A binder for this site has to cover a nonpolar patch while accommodating the charges and backbone groups around it. The target is the C-terminal domain of a TonB protein from Chitinophaga. It presents a helix that mixes aliphatic side chains with lysines, a loop bearing aromatic and acidic residues, and a terminal strand. All structures and binding effects described here are predictions, and none has been measured.

Target sequence: MNVFTQVDHMPEYPGGKAALAKFLVKNFRYPEQEQFQATFFCRFVIDTTGKVIAAGILNKSLAEWSPAERALVNAVTKMPKWKPGSCAGKVVPVLFVLPLRL

Starting design, a 91-residue minibinder: SKSSYSPSQIALIIKLVLNELAERYPELKEEVEEIRKIIRRRLKSGNIIEGLEELIKFIEAFNSNHGKKFTEEFGGFTLKDLKEILEELKQ

Co-folded model of the target and the binder:
Amino acid sequence: MNVFTQVDHMPEYPGGKAALAKFLVKNFRYPEQEQFQATFFCRFVIDTTGKVIAAGILNKSLAEWSPAERALVNAVTKMPKWKPGSCAGKVVPVLFVLPLRL
Amino acid sequence: SKSSYSPSQIALIIKLVLNELAERYPELKEEVEEIRKIIRRRLKSGNIIEGLEELIKFIEAFNSNHGKKFTEEFGGFTLKDLKEILEELKQ
């Protein structure tokens, strides 16, 4: 599968940034007492149907994921369908990187 | 529908609001970093109400000092939403 990183129209979460933030609040389960002073980079593909697939943490294998990173990936896999990305009028699969500063 | 947030959800709300404030208002970046440190200390001590109060005071002080209005949402939440969450916590 040829996954695009730069396209004419990036995928869009239904309802935009505000809805995405509310989704994370409801679905990202991490311990309230943990201190994070880092940015997490969750990466995933939005396929041509808008489904989130291949969710993970940028530059890390599954064995390297922290509990917080696993929780973030789990939340991302529960996302509803996105509006898929397009290039030259054609829907294409797009790699999306979600930076989350905690 | 009614909204009820756990302490960990409120901590995430605070962080997402600060992230978007700094992104949308780069001139606030230094001030946001200062308040982020203060709030982290409150959250580390388990003081979620105090952390949320600090965020609300920050937004109110900025509006007063810089002539800006934060009637819009940041991180999916308005100042009104944050105050309602605070009132729920105090009940």

The binder's first helix lies across the site, flanked by its second helix and by loop residues. Each variant is made from the incumbent, the best design so far, and is compared with it.

## Variant 1: E73L

Binder E73 sits in a loop and only grazes target A18. With leucine there, predicted affinity decreases sharply, and the substitution is dropped. The model cannot place this variant reliably, and so slight an original contact does not explain the loss.

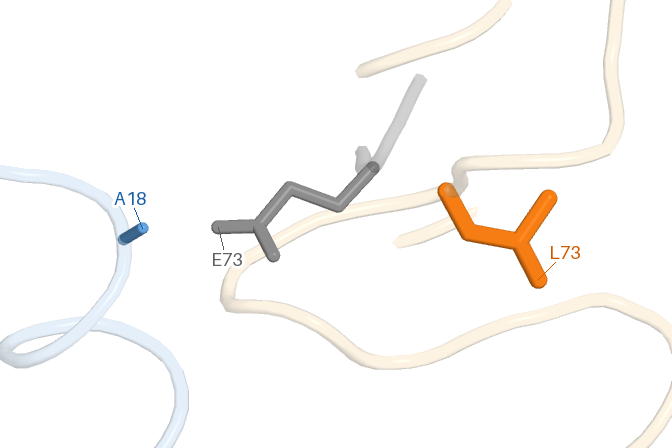
The E73L substitution beside target A18, with the old side chain in gray, the new one in orange and the target in blue. Here and below, any dashes link polar atoms that lie close in one sampled model; the text follows the consensus of the predictions, so the two can differ.

## Variant 2: G76R

In the same binder loop, G76 brushes target A18, A21 and K22. The arginine variant scores far below the incumbent and is discarded. Yet R76 rests against target K17, A18 and A21, and binder F77 gains contact with A21. A positive charge among lysines, or the loss of glycine's backbone freedom, may cost more than this packing returns.

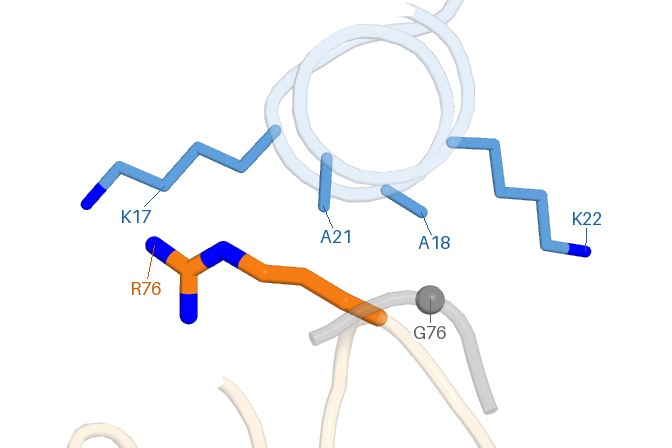
G76R with target K17, A18, A21 and K22.

## Variant 3: I13V

I13, on the binder's first helix, lies against target V25, and valine shortens it by one carbon. Predicted binding is much weaker, so isoleucine stays. V13 still meets V25, which leaves the contacts with no clear explanation. A looser fit or valine's poorer helix propensity could contribute.

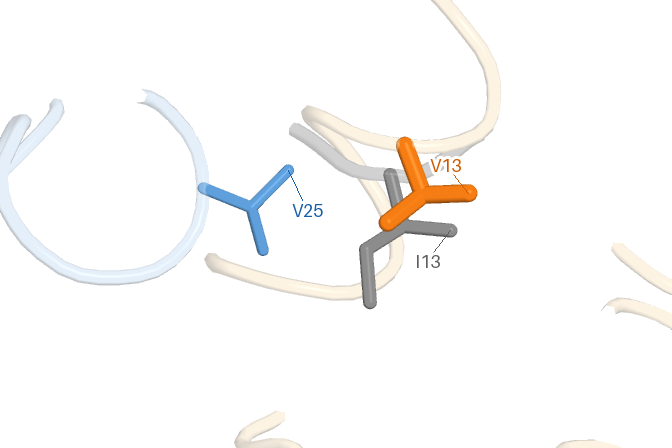
I13V beside target V25.

## Variant 4: F77K

Binder loop residue F77 leans on target K22 and V25. Lysine makes the design far less likely to bind, by the model, and is rejected. No dependable binding arrangement emerges. The substitution probably removes useful nonpolar surface while bringing a like charge toward K22.

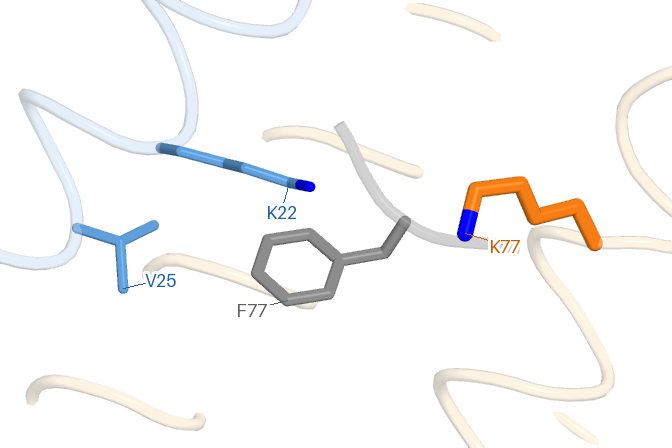
F77K laid onto the earlier design's pose, with target K22 and V25.

## Variant 5: G75V

G75, also in the binder loop, makes glancing contact with target A21. The valine variant scores about level with the incumbent, which is retained. V75 settles against A21, but binder F77 loses its contact with target V25, so the gain and loss may cancel.

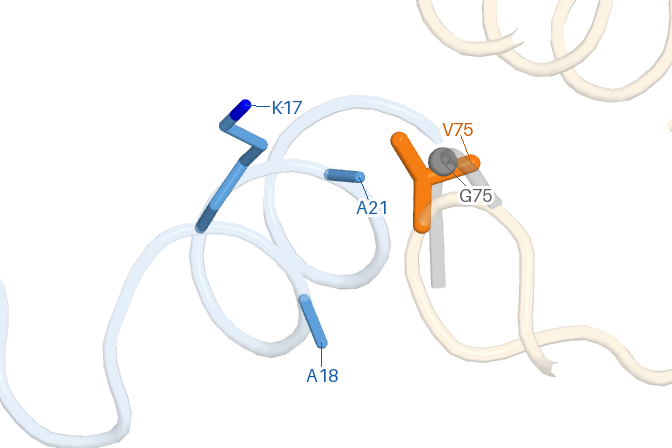
G75V with target K17, A18 and A21.

## Variant 6: K15I

From the binder's first helix, K15 hydrogen-bonds to target Y30 and lies along target L102. Isoleucine is greatly inferior by the score and is not kept. I15 contacts target F36 and L102, but the hydrogen bond is gone. Lysine offers both a hydrocarbon stem and a polar tip, and extra packing apparently cannot replace the tip.

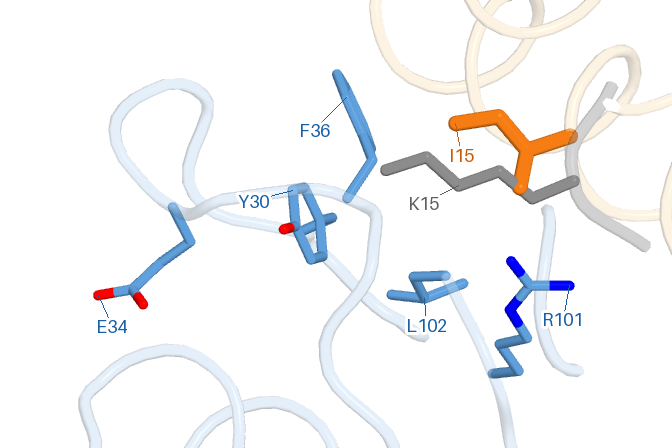
K15I with target Y30, E34, F36, R101 and L102.

## Variant 7: Q9K

Binder Q9, in the first helix, both rests on target V25 and hydrogen-bonds to its backbone. Predicted affinity decreases steeply with lysine, so glutamine remains. K9 keeps the hydrogen bond, but neither it nor binder Y5 now packs against V25. A new salt bridge between binder E73 and target K22 seems too little to repay that lost cover.

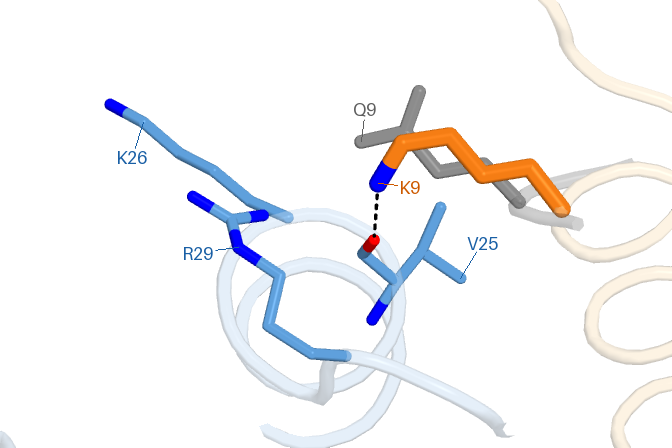
Q9K with target V25, K26 and R29.

## Variant 8: Q9R

Arginine now replaces the same glutamine, with its packing and backbone bond at target V25. This variant scores far below the incumbent and is set aside. Its position on the target is too uncertain to read contacts from. Both results at position 9 suggest that a long cation is a poor substitute for the neutral amide, perhaps because target K26 and R29 are nearby.

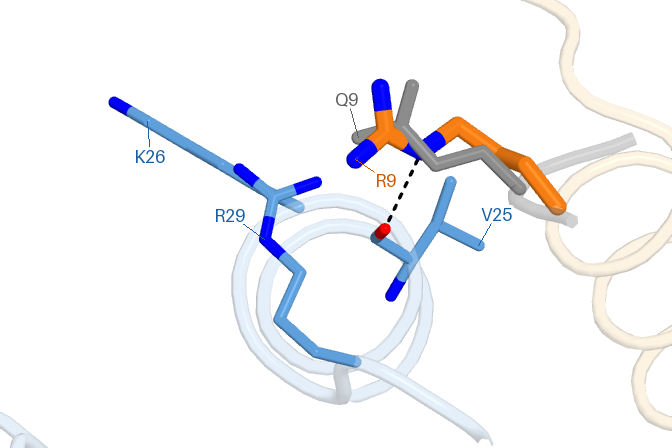
Q9R with target V25, K26 and R29.

## Variant 9: P7N

P7, near the start of the binder's first helix, just reaches target E32. With asparagine, predicted binding is essentially unchanged, and the incumbent stands. N7 makes the same marginal contact, which suggests that neither side chain contributes much to the interface.

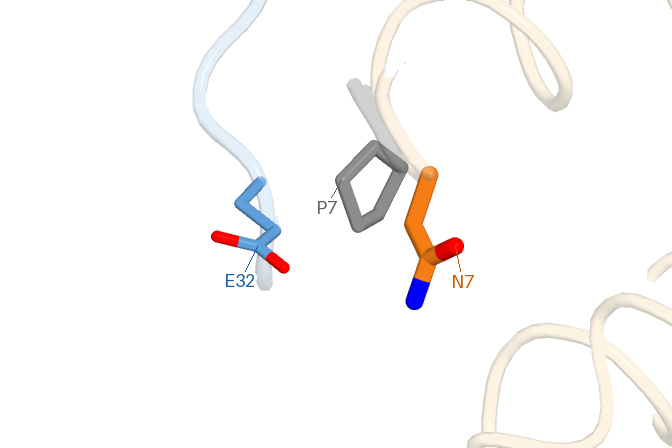
P7N beside target E32.

## Variant 10: I13R

Binder I13, a nonpolar partner of target V25, becomes arginine. By the model, the variant is much less likely to bind, and it is dropped. No reliable complex is predicted. Burying a charge against valine is probably costly, and together with I13V this suggests that the position is sensitive to both shape and polarity.

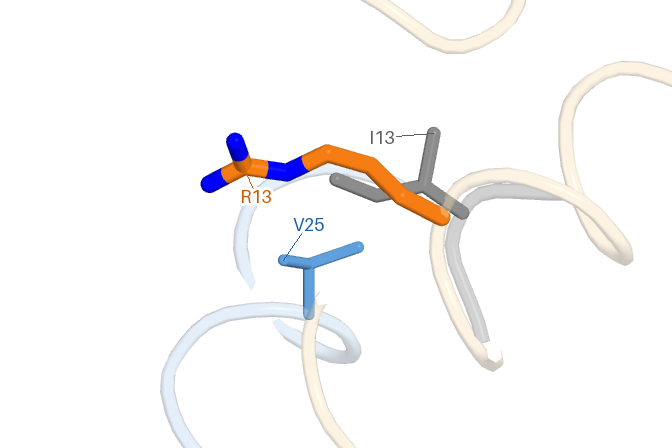
I13R beside target V25.

## Variant 11: L16H

One helical turn along, binder L16 covers target A21. Histidine makes predicted binding far weaker, so leucine is retained. The model finds no convincing placement for the variant. Alanine's methyl group offers no hydrogen-bond partner to a polar ring, which may explain the preference for leucine.

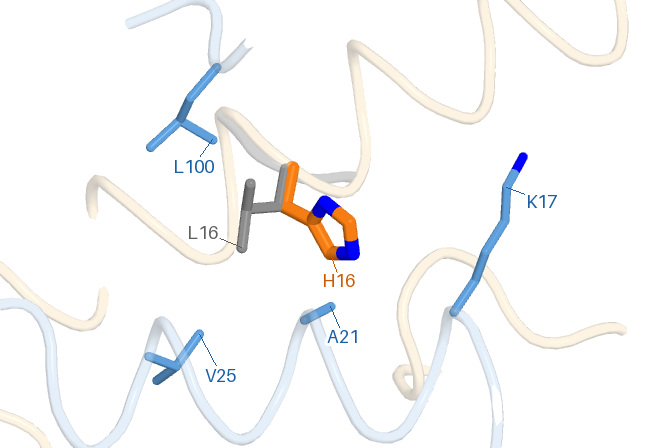
L16H laid onto the earlier design's pose, with target K17, A21, V25 and L100.

## Variant 12: K44Q

K44, on the binder's second helix, has no consistent contact with the target. The glutamine variant scores about the same as the incumbent and is not adopted. Q44 skims target Q35 and F36, apparently too lightly to matter.

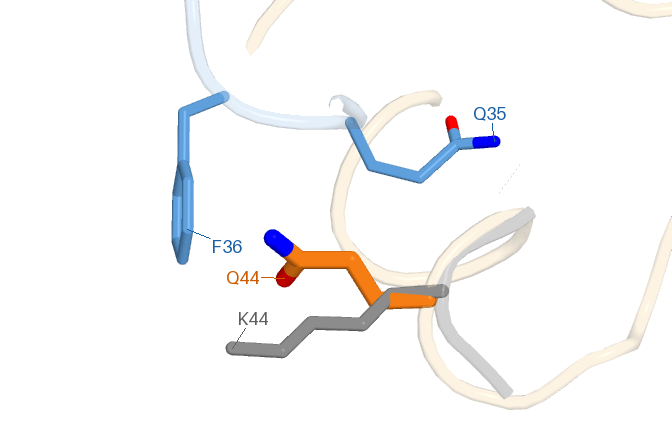
K44Q with target Q35 and F36.

## Variant 13: G75A

Binder G75, which lightly touches target A21, gains a methyl group. Predicted affinity increases, and this variant becomes the incumbent. A75 itself only brushes target A18, A21 and K22, but the backbone of binder G76 now hydrogen-bonds to K22.

Binder F77 loses contact with target V25, as it does in G75V, so that loss cannot distinguish the two variants. Alanine may favor a loop shape that permits the new hydrogen bond, which the bulkier valine does not bring. A substitution can thus act through its neighbors.

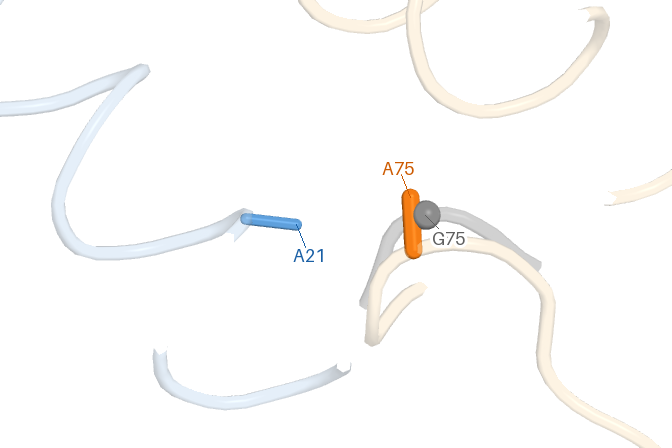
G75A beside target A21.

## Variant 14: L12M

In the incumbent, now carrying A75, first-helix L12 sits against target V25 and F28. Methionine leaves predicted affinity about where it was, so leucine stays. M12 spreads across target L24, V25, F28, Y30 and L102. The cost of ordering a more flexible side chain may offset its wider reach.

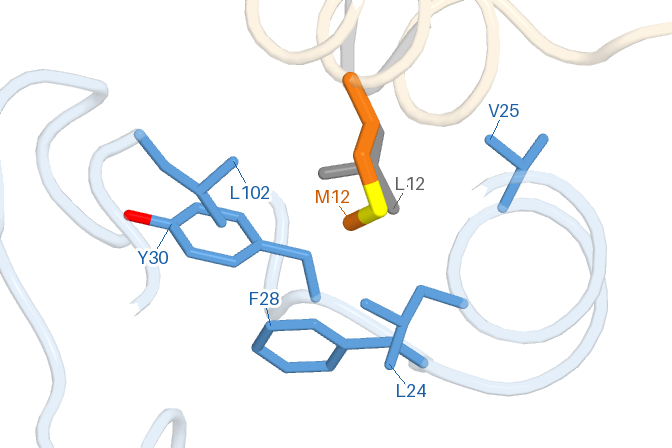
L12M with target L24, V25, F28, Y30 and L102.

## Variant 15: S8R

S8, early in the binder's first helix, lies against target E32. The arginine variant is superior by the score, and R8 is carried forward with A75. R8 rests on target Y30 and F36. Binder A11 also gains contact with F36, and binder L12 with target F36 and L102.

Arginine's long stem and flat guanidinium group both suit aromatic surfaces. The benefit plausibly comes from fuller packing of the helix against the target's loop, since no salt bridge with E32 appears in this variant.

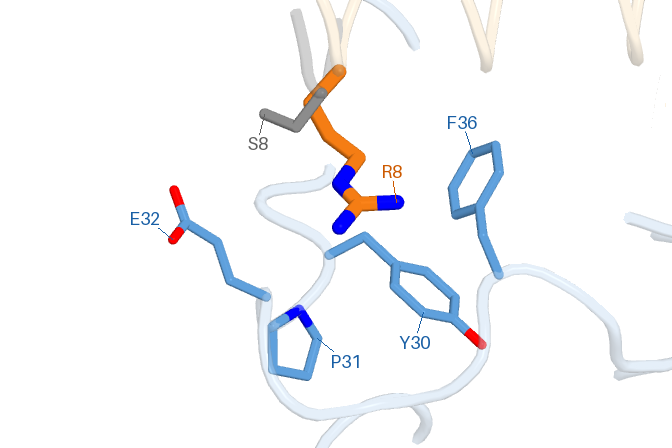
S8R with target Y30, P31, E32 and F36.

## Variant 16: R40D

In the incumbent, R40 of the binder's second helix touches and hydrogen-bonds to target Q37, and lies near the like charge of target R101. With aspartate, predicted binding is stronger, and the substitution is kept. D40 only grazes Q37. Elsewhere, binder R8 gains packing and a salt bridge with target E32, and binder K15 gains a hydrogen bond to the backbone of target L102.

Relief of repulsion from R101 may let the binder seat better, although the contacts cannot separate that effect from the change in side-chain size.

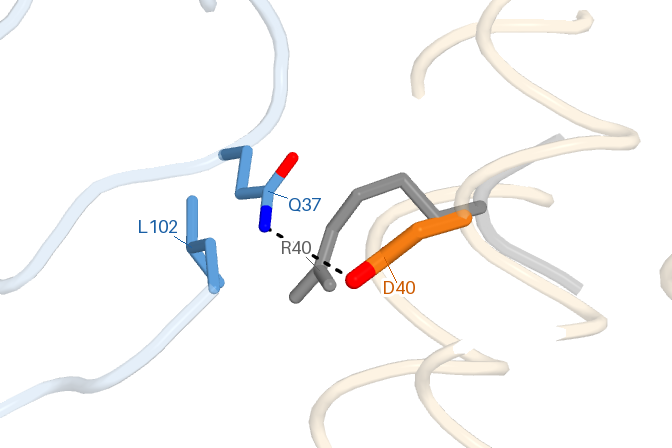
R40D with target Q37 and L102.

## The resulting design

The best design overall combines G75A, S8R and R40D. It scores far above the starting design, and its interface is predicted with confidence.

Final sequence: SKSSYSPRQIALIIKLVLNELAERYPELKEEVEEIRKIIDRRLKSGNIIEGLEELIKFIEAFNSNHGKKFTEEFAGFTLKDLKEILEELKQ

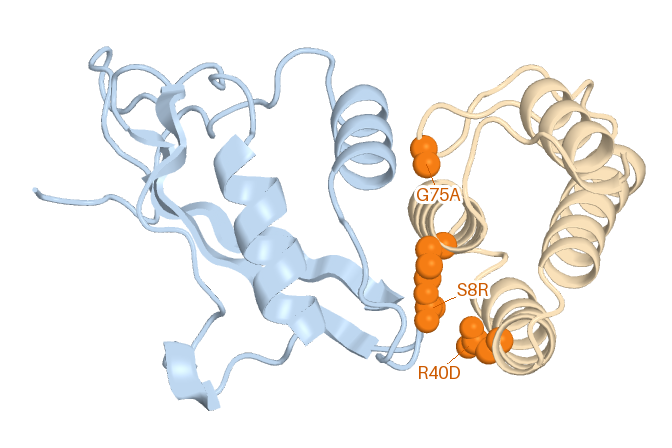
The whole final complex, with the target in pale blue, the binder in pale orange and the side chains changed by S8R, R40D and G75A as orange spheres.

## What this target wants

The predictions favor a closely fitted, uncharged center. Binder Y5, Q9, L12 and I13 gather around target V25, while binder L16 covers target A21. Among the residues tried, glutamine is preferred at binder position 9, isoleucine at 13 and leucine at 16, while position 12 accepts leucine or methionine.

Toward the target's loop and strand, the predictions favor long side chains that both pack and hydrogen-bond. In the final design, binder R8 and K15 both rest on target F36. R8 pairs with target E32 and bonds to the backbone of E32 and E34, and K15 bonds to the backbone of target F36 and L102. Binder N19 bonds to the backbone of target R101, and binder E23 and E33 form salt bridges with target K17 and R101 respectively, though no variant tests these positions. Near R101, aspartate is preferred over arginine at binder position 40. In the binder loop, the favored set is E73, A75, G76 and F77.

By the model, the changes to avoid are positive charges at binder positions 9, 13, 76 and 77, which face the target's lysine-rich helix, along with a shorter side chain at 13, a polar ring at 16, and nonpolar replacements for K15 or E73.